# Fitting a minibinder to a DUF3276 family protein

This site poses a mixed chemical problem: its strands and loops carry aromatic rings among many charged side chains, so a partner must cover greasy patches without stranding charges away from water. The target is a DUF3276 family protein from Spirochaetales, possibly a single domain of it, and the binder has 74 residues.

Target: MGQRGELFSTRFFAEEGRKTYFFNVKENRYHDIYLNIVESRKTERGFRRSSVVVFQENLDMFAISIEQVISCIQHRQDNCGQSFTVDNGRREYTLKLASQGKPALQITESRQDDSGFHREMVYVSTGVLDIFMARFKSALSYANTAIQNGRGYAEPETSTPYQTDSDD

Starting binder: SEEFFDDSEALARDGLRFIQENPEAAGNEELAALLALAEGEPDMADFSEEQLDMAASIYINYIWSEREYDEYYQ

Folding the sequences together gives this model.
């Protein structure tokens, strides 16, 4: 069995197990690193999944933005939100306090590609922002270490590398 | 976009087996410990609704990671 591109994964559960957040660090066949933030939710009809992807060249801006918005929320400031575009305007991230219903951090990834416009949204209750941020920082630290160790662009591998035990 | 997974019982069962084989995937010490003590097929009746939901969510993340890798990153 070959490596499936996942280098690191951490998670936490919320709402008595009805919500789960995953923070996955992955690489593609060119060894480009990306961070995948996943929200899994149990609904009356089954499980729903929302996923945001942040590629390595965009990690620093995303990390600065999410930290600033979470700090704004935790200091109870007004109008907590940031937006920025990357990839020559083909990708946009919006981070804000969603005010309808229970307060939550809303993370939105919008992108345009050959198949059209796509939008993904992850919601994080303000009551678990400390845990969310801790898990995000753990995944970010792993991703940054992998990038520094030369896990950036490389030629596609012709064989499957082995996963290492217990890298979490 | 969002994925919809509508067989919660099957997902929970497969999730319990997956965690039994991959204890670090549990992300919850109690769930991992209970499954480490089980011999053979886990009995769903031994787990709370919260634990079954956790197991299903872990398995969904595994399935989706495998699908993404197979479709986009080989």
């Amino acid at each position: 069995m070959g490596q499936r591109g996942e280098l690191f994964s951490t998670r936490f559960f919320a709402e008595e197990g009805r919500k789960t957040y995953f923070f996955n660090v992955k690489e593609n066949r060119y060894h480009d690193i990306y961070l995948n933030i996943v929200e899994s939710r149990k609904t009356e009809r089954g499980f729903r999944r929302s996923s945001v992807v942040v590629f390595q060249e965009n990690l620093d801006m995303f990390a600065i933005s999410i930290e600033q918005v979470i700090s704004c929320i935790q200091h109870r400031q007004d109008n907590c939100g940031q937006s920025f575009t990357v990839d020559n305007g083909r990708r946009e991230y919006t981070l804000k306090l969603a005010s309808q219903g229970k307060p939550a951090l809303q993370i939105t990834e919008s992108r345009q590609d050959d198949s059209g416009f796509h939008r993904e949204m992850v919601y994080v209750s303000t009551g678990v922002l400390d845990i969310f941020m801790a898990r995000f920082k753990s995944a970010l630290s792993y991703a940054n270490t992998a990038i520094q160790n030369g896990r950036g662009y490389a030629e596609p591998e012709t064989s499957t590398p082995y996963q290492t035990d217990s890298d979490d | 976009s969002e994925e919809f997974f509508d067989d919660s019982e099957a997902l929970a069962r497969d999730g319990l087996r997956f965690i039994q084989e991959n204890p670090e995937a549990a992300g919850n010490e109690e769930l991992a410990a209970l499954l480490a003590l089980a011999e053979g097929e886990p009995d769903m009746a031994d787990f709370s609704e919260e634990q079954l939901d956790m197991a299903a969510s872990i398995y969904i993340n595994y399935i989706w990671s495998e699908r993404e890798y197979d479709e986009y990153y080989q």

All structures here are computed, and every verdict on binding is a prediction drawn from a modelled interface, not a measurement. Each variant mutates the incumbent, the best binder so far.

## Phenylalanine 4 to leucine, serine 57 to alanine

Q: Do these mutations hurt or help binding?

A: Neither, by prediction. On the binder's strand, Leu4 keeps the ring's contacts with target Arg45, Gly46 and Arg48. In its third helix, Ala57 gives up hydrogen bonds to target Thr20 and Ser40, which therefore seem dispensable.

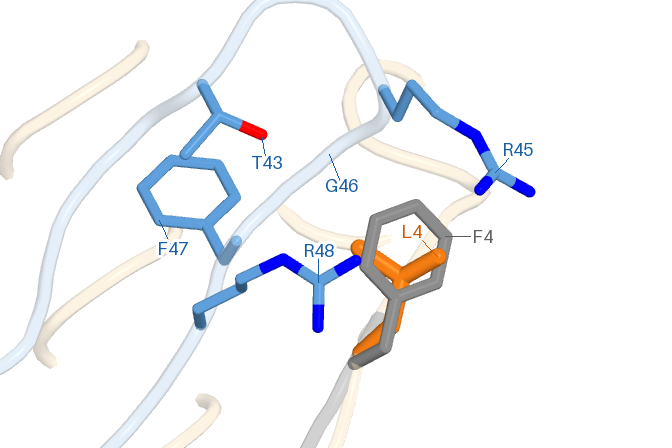
Phenylalanine 4 to leucine near target Arg45, Gly46 and Arg48, with the old side chain gray, the new orange and target residues blue. Only one of the repeated predictions is pictured each time, with dashes for its possible hydrogen bonds; the text follows the consensus of the predictions, so the two can differ.

## Methionine 54 to serine, isoleucine 60 to threonine, asparagine 61 to glutamine

Q: Would this variant bind more weakly or strongly than the incumbent?

A: More weakly, the prediction says, and the binder cannot be placed reliably. These helix positions previously covered target Phe13, Phe47 and Phe22, respectively. Losing two hydrophobic side chains may explain it, though no mutation is isolated.

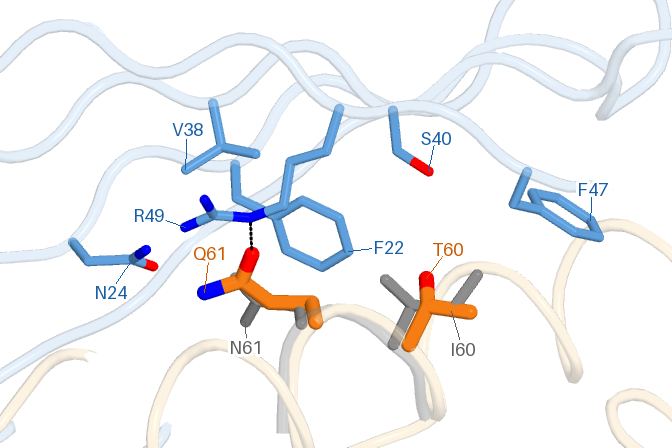
Asparagine 61 to glutamine and isoleucine 60 to threonine near target Phe22, Asn24 and Phe47.

## Aspartate 6 to glutamate

Q: Briefly, what is the expected effect?

A: No effect on binding is expected. Either acid in this loop only grazes target Arg45 and Gly46.

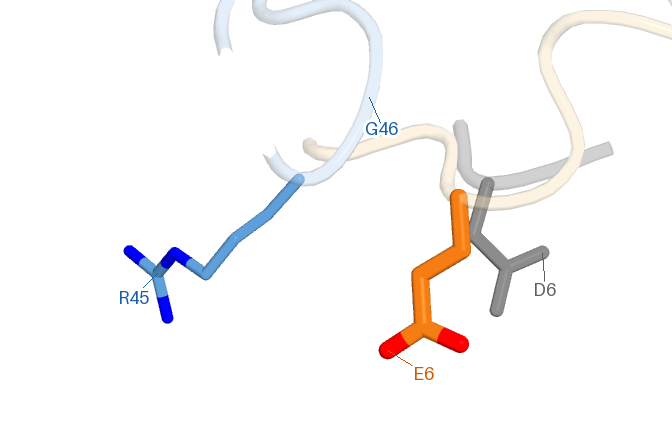
Aspartate 6 to glutamate beside target Arg45 and Gly46.

## Serine 1 to lysine, isoleucine 58 to leucine, tyrosine 69 to serine

Q: Does binding get worse or better?

A: Worse, as modelled. Lys1 and Leu58 keep their predecessors' contacts, while Ser69 trades packing against target Arg4 and Gly5 for a hydrogen bond to target Lys26. The missing ring is a plausible but unproven cause.

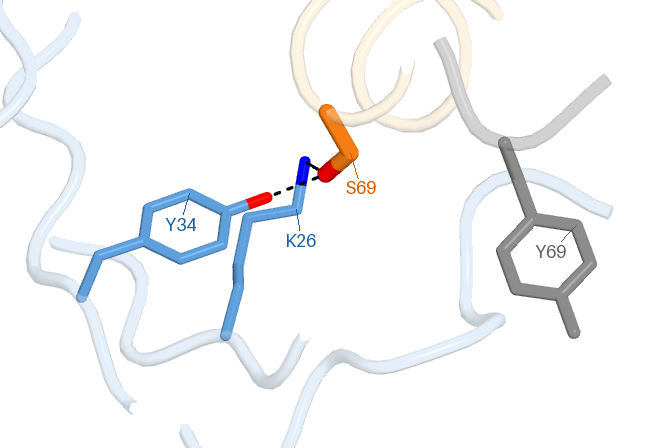
Tyrosine 69 to serine near target Lys26 and Tyr34, with the old binder overlaid on the new pose.

## Leucine 11 to valine, alanine 25 to tyrosine, serine 57 to isoleucine

Q: Is this variant better, worse or the same?

A: Worse, by prediction. Val11 settles against target Phe47, Tyr25 reaches target Gln3, and Ile57 replaces hydrogen bonds with broader packing. However, binder Glu3 and Phe5 lose their backbone pairing with target Arg49 and Phe47, which may outweigh those gains.

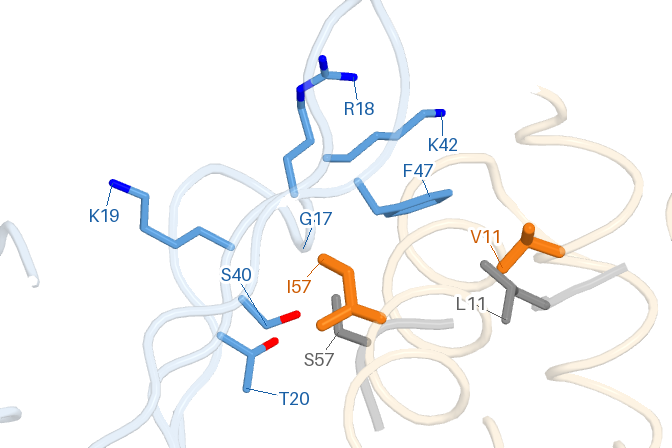
Serine 57 to isoleucine and leucine 11 to valine near target Arg18, Ser40 and Phe47.

## Glutamate 2 to aspartate, serine 57 to histidine, asparagine 61 to alanine

Q: Do these mutations hurt or help?

A: Neither, as computed. Asp2 keeps a salt bridge to target Arg41 but loses the one to Arg48. His57 adds hydrogen bonds to the target backbone, while Ala61 drops one to target Asn24. Gains and losses may cancel.

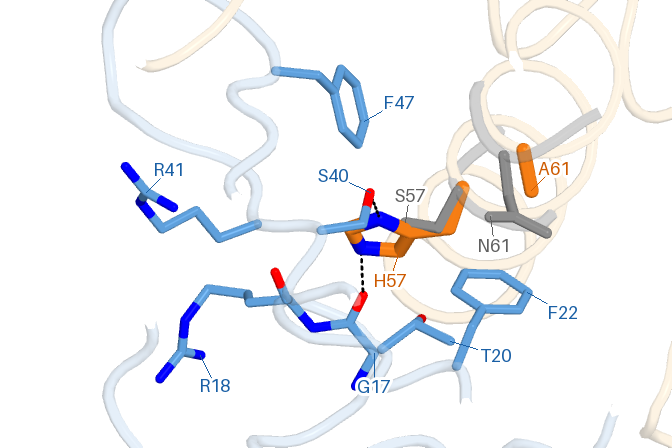
Serine 57 to histidine and asparagine 61 to alanine near target Gly17, Arg18, Phe22 and Ser40.

## Glutamate 3 to serine

Q: Would binding be weaker or stronger?

A: Roughly equal, by prediction. This strand position pairs with target Arg49 through its backbone, which serine supplies just as well.

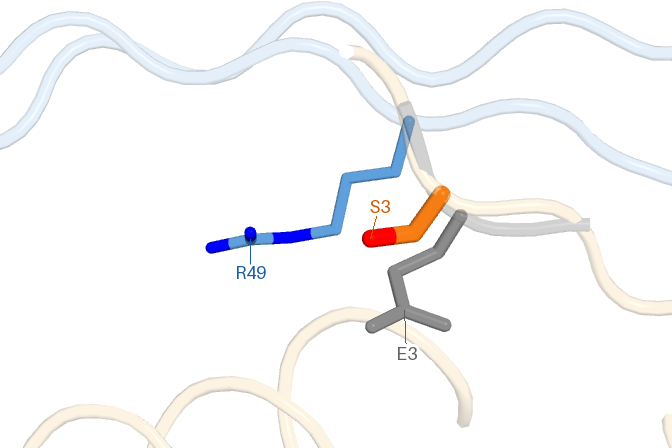
Glutamate 3 to serine beside target Arg49.

## Methionine 54 to glutamate

Q: What effect is expected?

A: It is expected to diminish binding, and no dependable pose emerges. Methionine rests against target Phe13, where a carboxylate would probably lose water without gaining a partner.

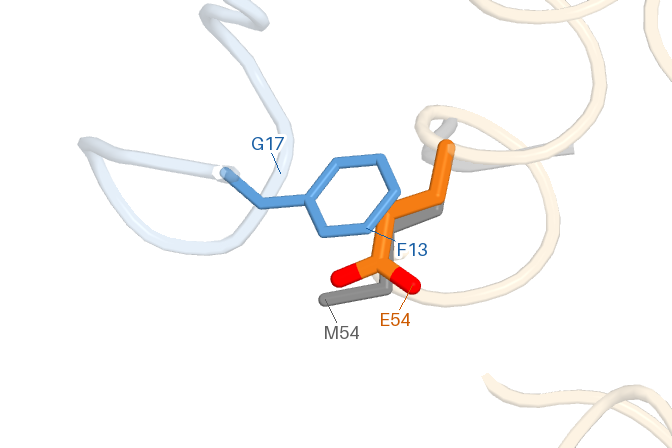
Methionine 54 to glutamate near target Phe13 and Gly17.

## Glutamine 74 to arginine

Q: Does binding get worse or better?

A: Better, as modelled, making this the incumbent. The terminal glutamine offered a backbone hydrogen bond to target Arg29. Arginine instead lies against target Phe55 and forms salt bridges with target Asp32 and Glu57, suggesting that a long cation suits this acidic corner.

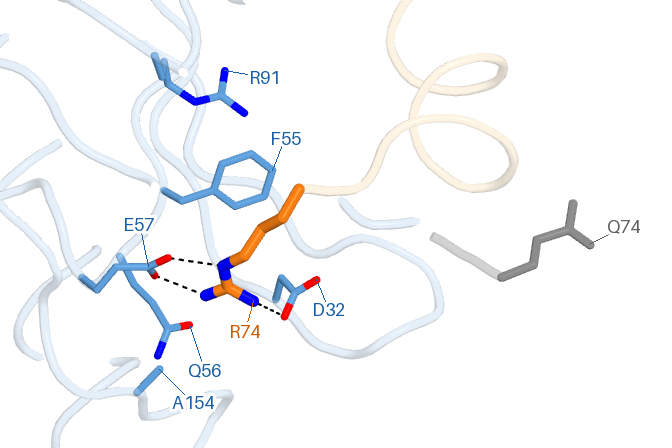
Glutamine 74 to arginine near target Asp32, Phe55 and Glu57, with the old binder overlaid on the new pose.

## Glycine 27 to methionine

Q: Is this variant better, worse or the same?

A: Worse, by prediction. This loop position goes from skimming the target to pressing on its Thr10 and Arg11, but binder Tyr69 and Arg74 lose contacts. The added bulk may shift the binder.

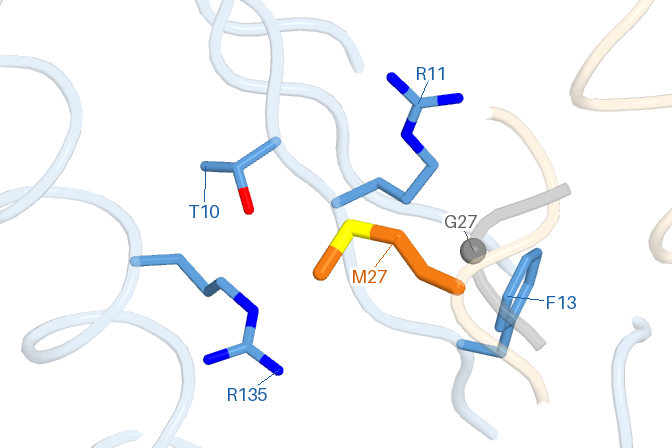
Glycine 27 to methionine near target Thr10, Arg11 and Phe13.

## Aspartate 53 to glutamate, tyrosine 69 to arginine, arginine 74 to glutamine

Q: Do these mutations hurt or help?

A: They are predicted to hurt greatly, leaving the pose uncertain. Asp53 paired with target Lys42, Tyr69 nestled against target Arg4 and Arg29, and Arg74 held the acidic corner. Arg69 could face repulsion, but the causes cannot be separated.

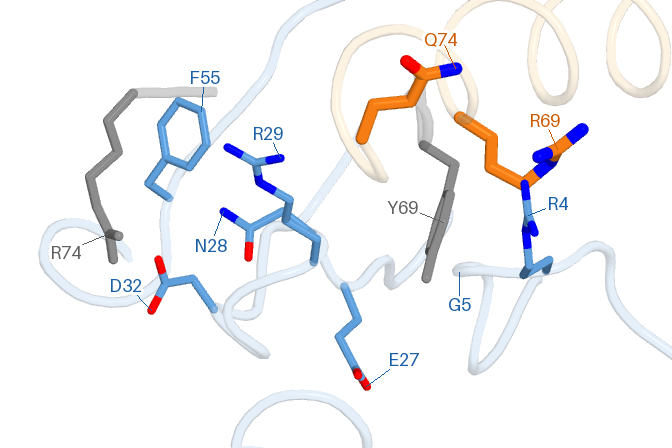
Tyrosine 69 to arginine and arginine 74 to glutamine near target Arg4, Arg29, Asp32 and Phe55.

## Glutamate 2 to arginine, glutamate 24 to arginine, alanine 26 to glycine

Q: Would binding be weaker or stronger?

A: Weaker, as computed. Positions 24 and 26 remain peripheral, while Arg2 forfeits salt bridges to target Arg41 and Arg48. That charge reversal is the likeliest contributor.

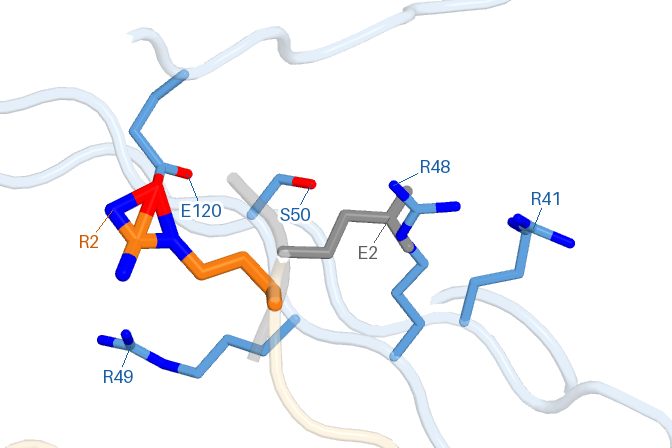
Glutamate 2 to arginine near target Arg41 and Arg48.

## Phenylalanine 4 to leucine, tryptophan 64 to valine

Q: What effect is expected?

A: Binding is expected to improve greatly, and this becomes the incumbent. Leu4 keeps the same neighbours, Val64 meets target Arg49 as tryptophan did, and two salt bridges disappear elsewhere, so contacts do not explain the gain. Leu4's earlier neutral showing hints at Val64, but that variant differed in other ways.

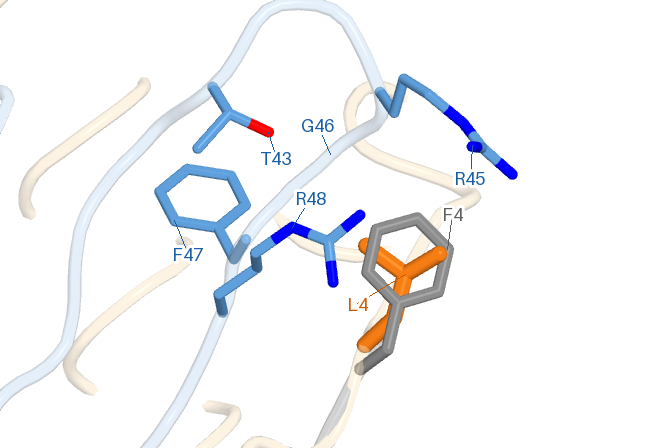
Phenylalanine 4 to leucine near target Arg45, Gly46 and Arg48.

## Leucine 11 to methionine, methionine 54 to phenylalanine

Q: Does binding get worse or better?

A: Worse, by prediction. Met11 loses a faint contact with target Phe47, and Phe54 keeps target Phe13 but not Gly17. A rigid ring may fit less well than flexible methionine, though either mutation could be responsible.

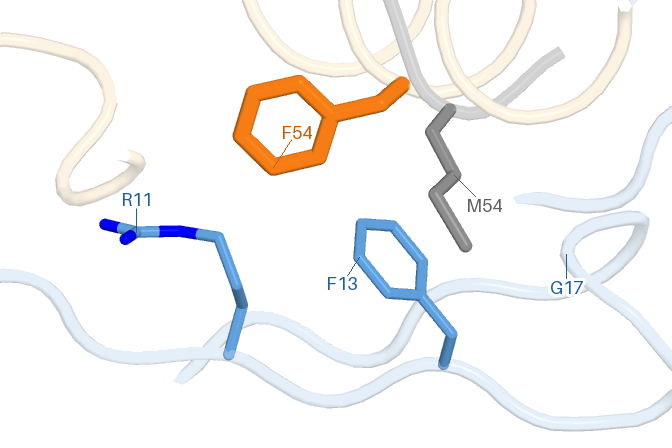
Methionine 54 to phenylalanine near target Phe13 and Gly17.

## Serine 57 to alanine, isoleucine 58 to valine, tyrosine 73 to isoleucine

Q: Is this variant better, worse or the same?

A: Better, as modelled, so it becomes the incumbent. Ala57 exchanges a hydrogen bond to target Ser40 for packing on Thr20, Val58 still covers target Phe13 and Phe22, and position 73 moves from target Tyr30 to Phe55. Snugger nonpolar packing may be the shared benefit.

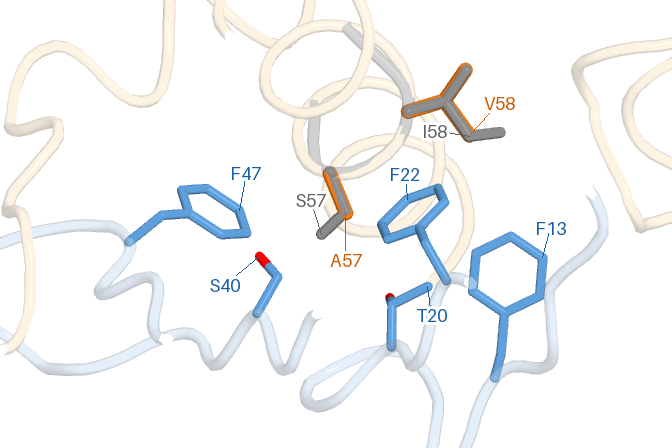
Serine 57 to alanine and isoleucine 58 to valine near target Phe13, Thr20, Phe22 and Ser40.

## Phenylalanine 5 to glutamine

Q: Does this mutation hurt or help?

A: It is predicted to hurt greatly. Phe5 lay against target Arg49 and paired backbones with target Phe47, whereas Gln5 holds no lasting contact. Binder Ser1 and Glu2 also change partners, suggesting that the ring keeps the strand aligned.

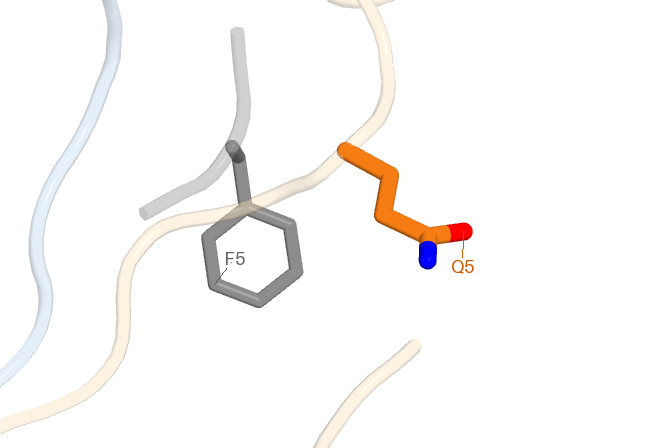
Phenylalanine 5 to glutamine, with the old binder overlaid on the new pose and no target residue close enough to draw.

## The final design

The best design carries Leu4, Ala57, Val58, Val64, Ile73 and Arg74. It has a confidently modelled interface and is predicted to bind far better than the start.

Final binder: SEELFDDSEALARDGLRFIQENPEAAGNEELAALLALAEGEPDMADFSEEQLDMAAAVYINYIVSEREYDEYIR

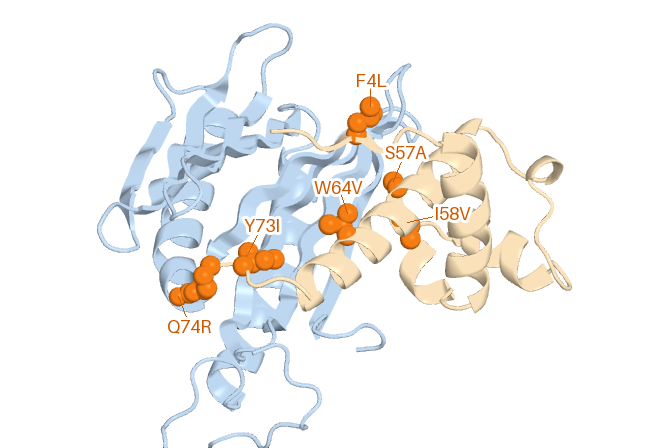
The final complex, target pale blue and binder pale orange, with side chains that differ from the start as orange spheres.

## What this target wants

The predictions favor a short binder strand paired with target Phe47 and Arg49, with phenylalanine at position 5 and an acid at 2 facing target Arg41. Along the helix, they favor Met54 and compact nonpolar residues at 57, 58 and 60 over the target's phenylalanines, with Asp53 beside target Lys42 and Val64 against target Arg49. Near the binder's end, they favor Tyr69 against target Arg4 and Arg29, Ile73 on target Phe55, and Arg74 reaching target Glu57.

The clearest things to avoid are glutamine at 5, an acid at 54 and bulk at 27, each tested alone. Apart from Phe5, Met54 and Arg74, these side-chain preferences rest on combined mutations or modelled contacts, and extra contacts by themselves do not assure better predicted binding.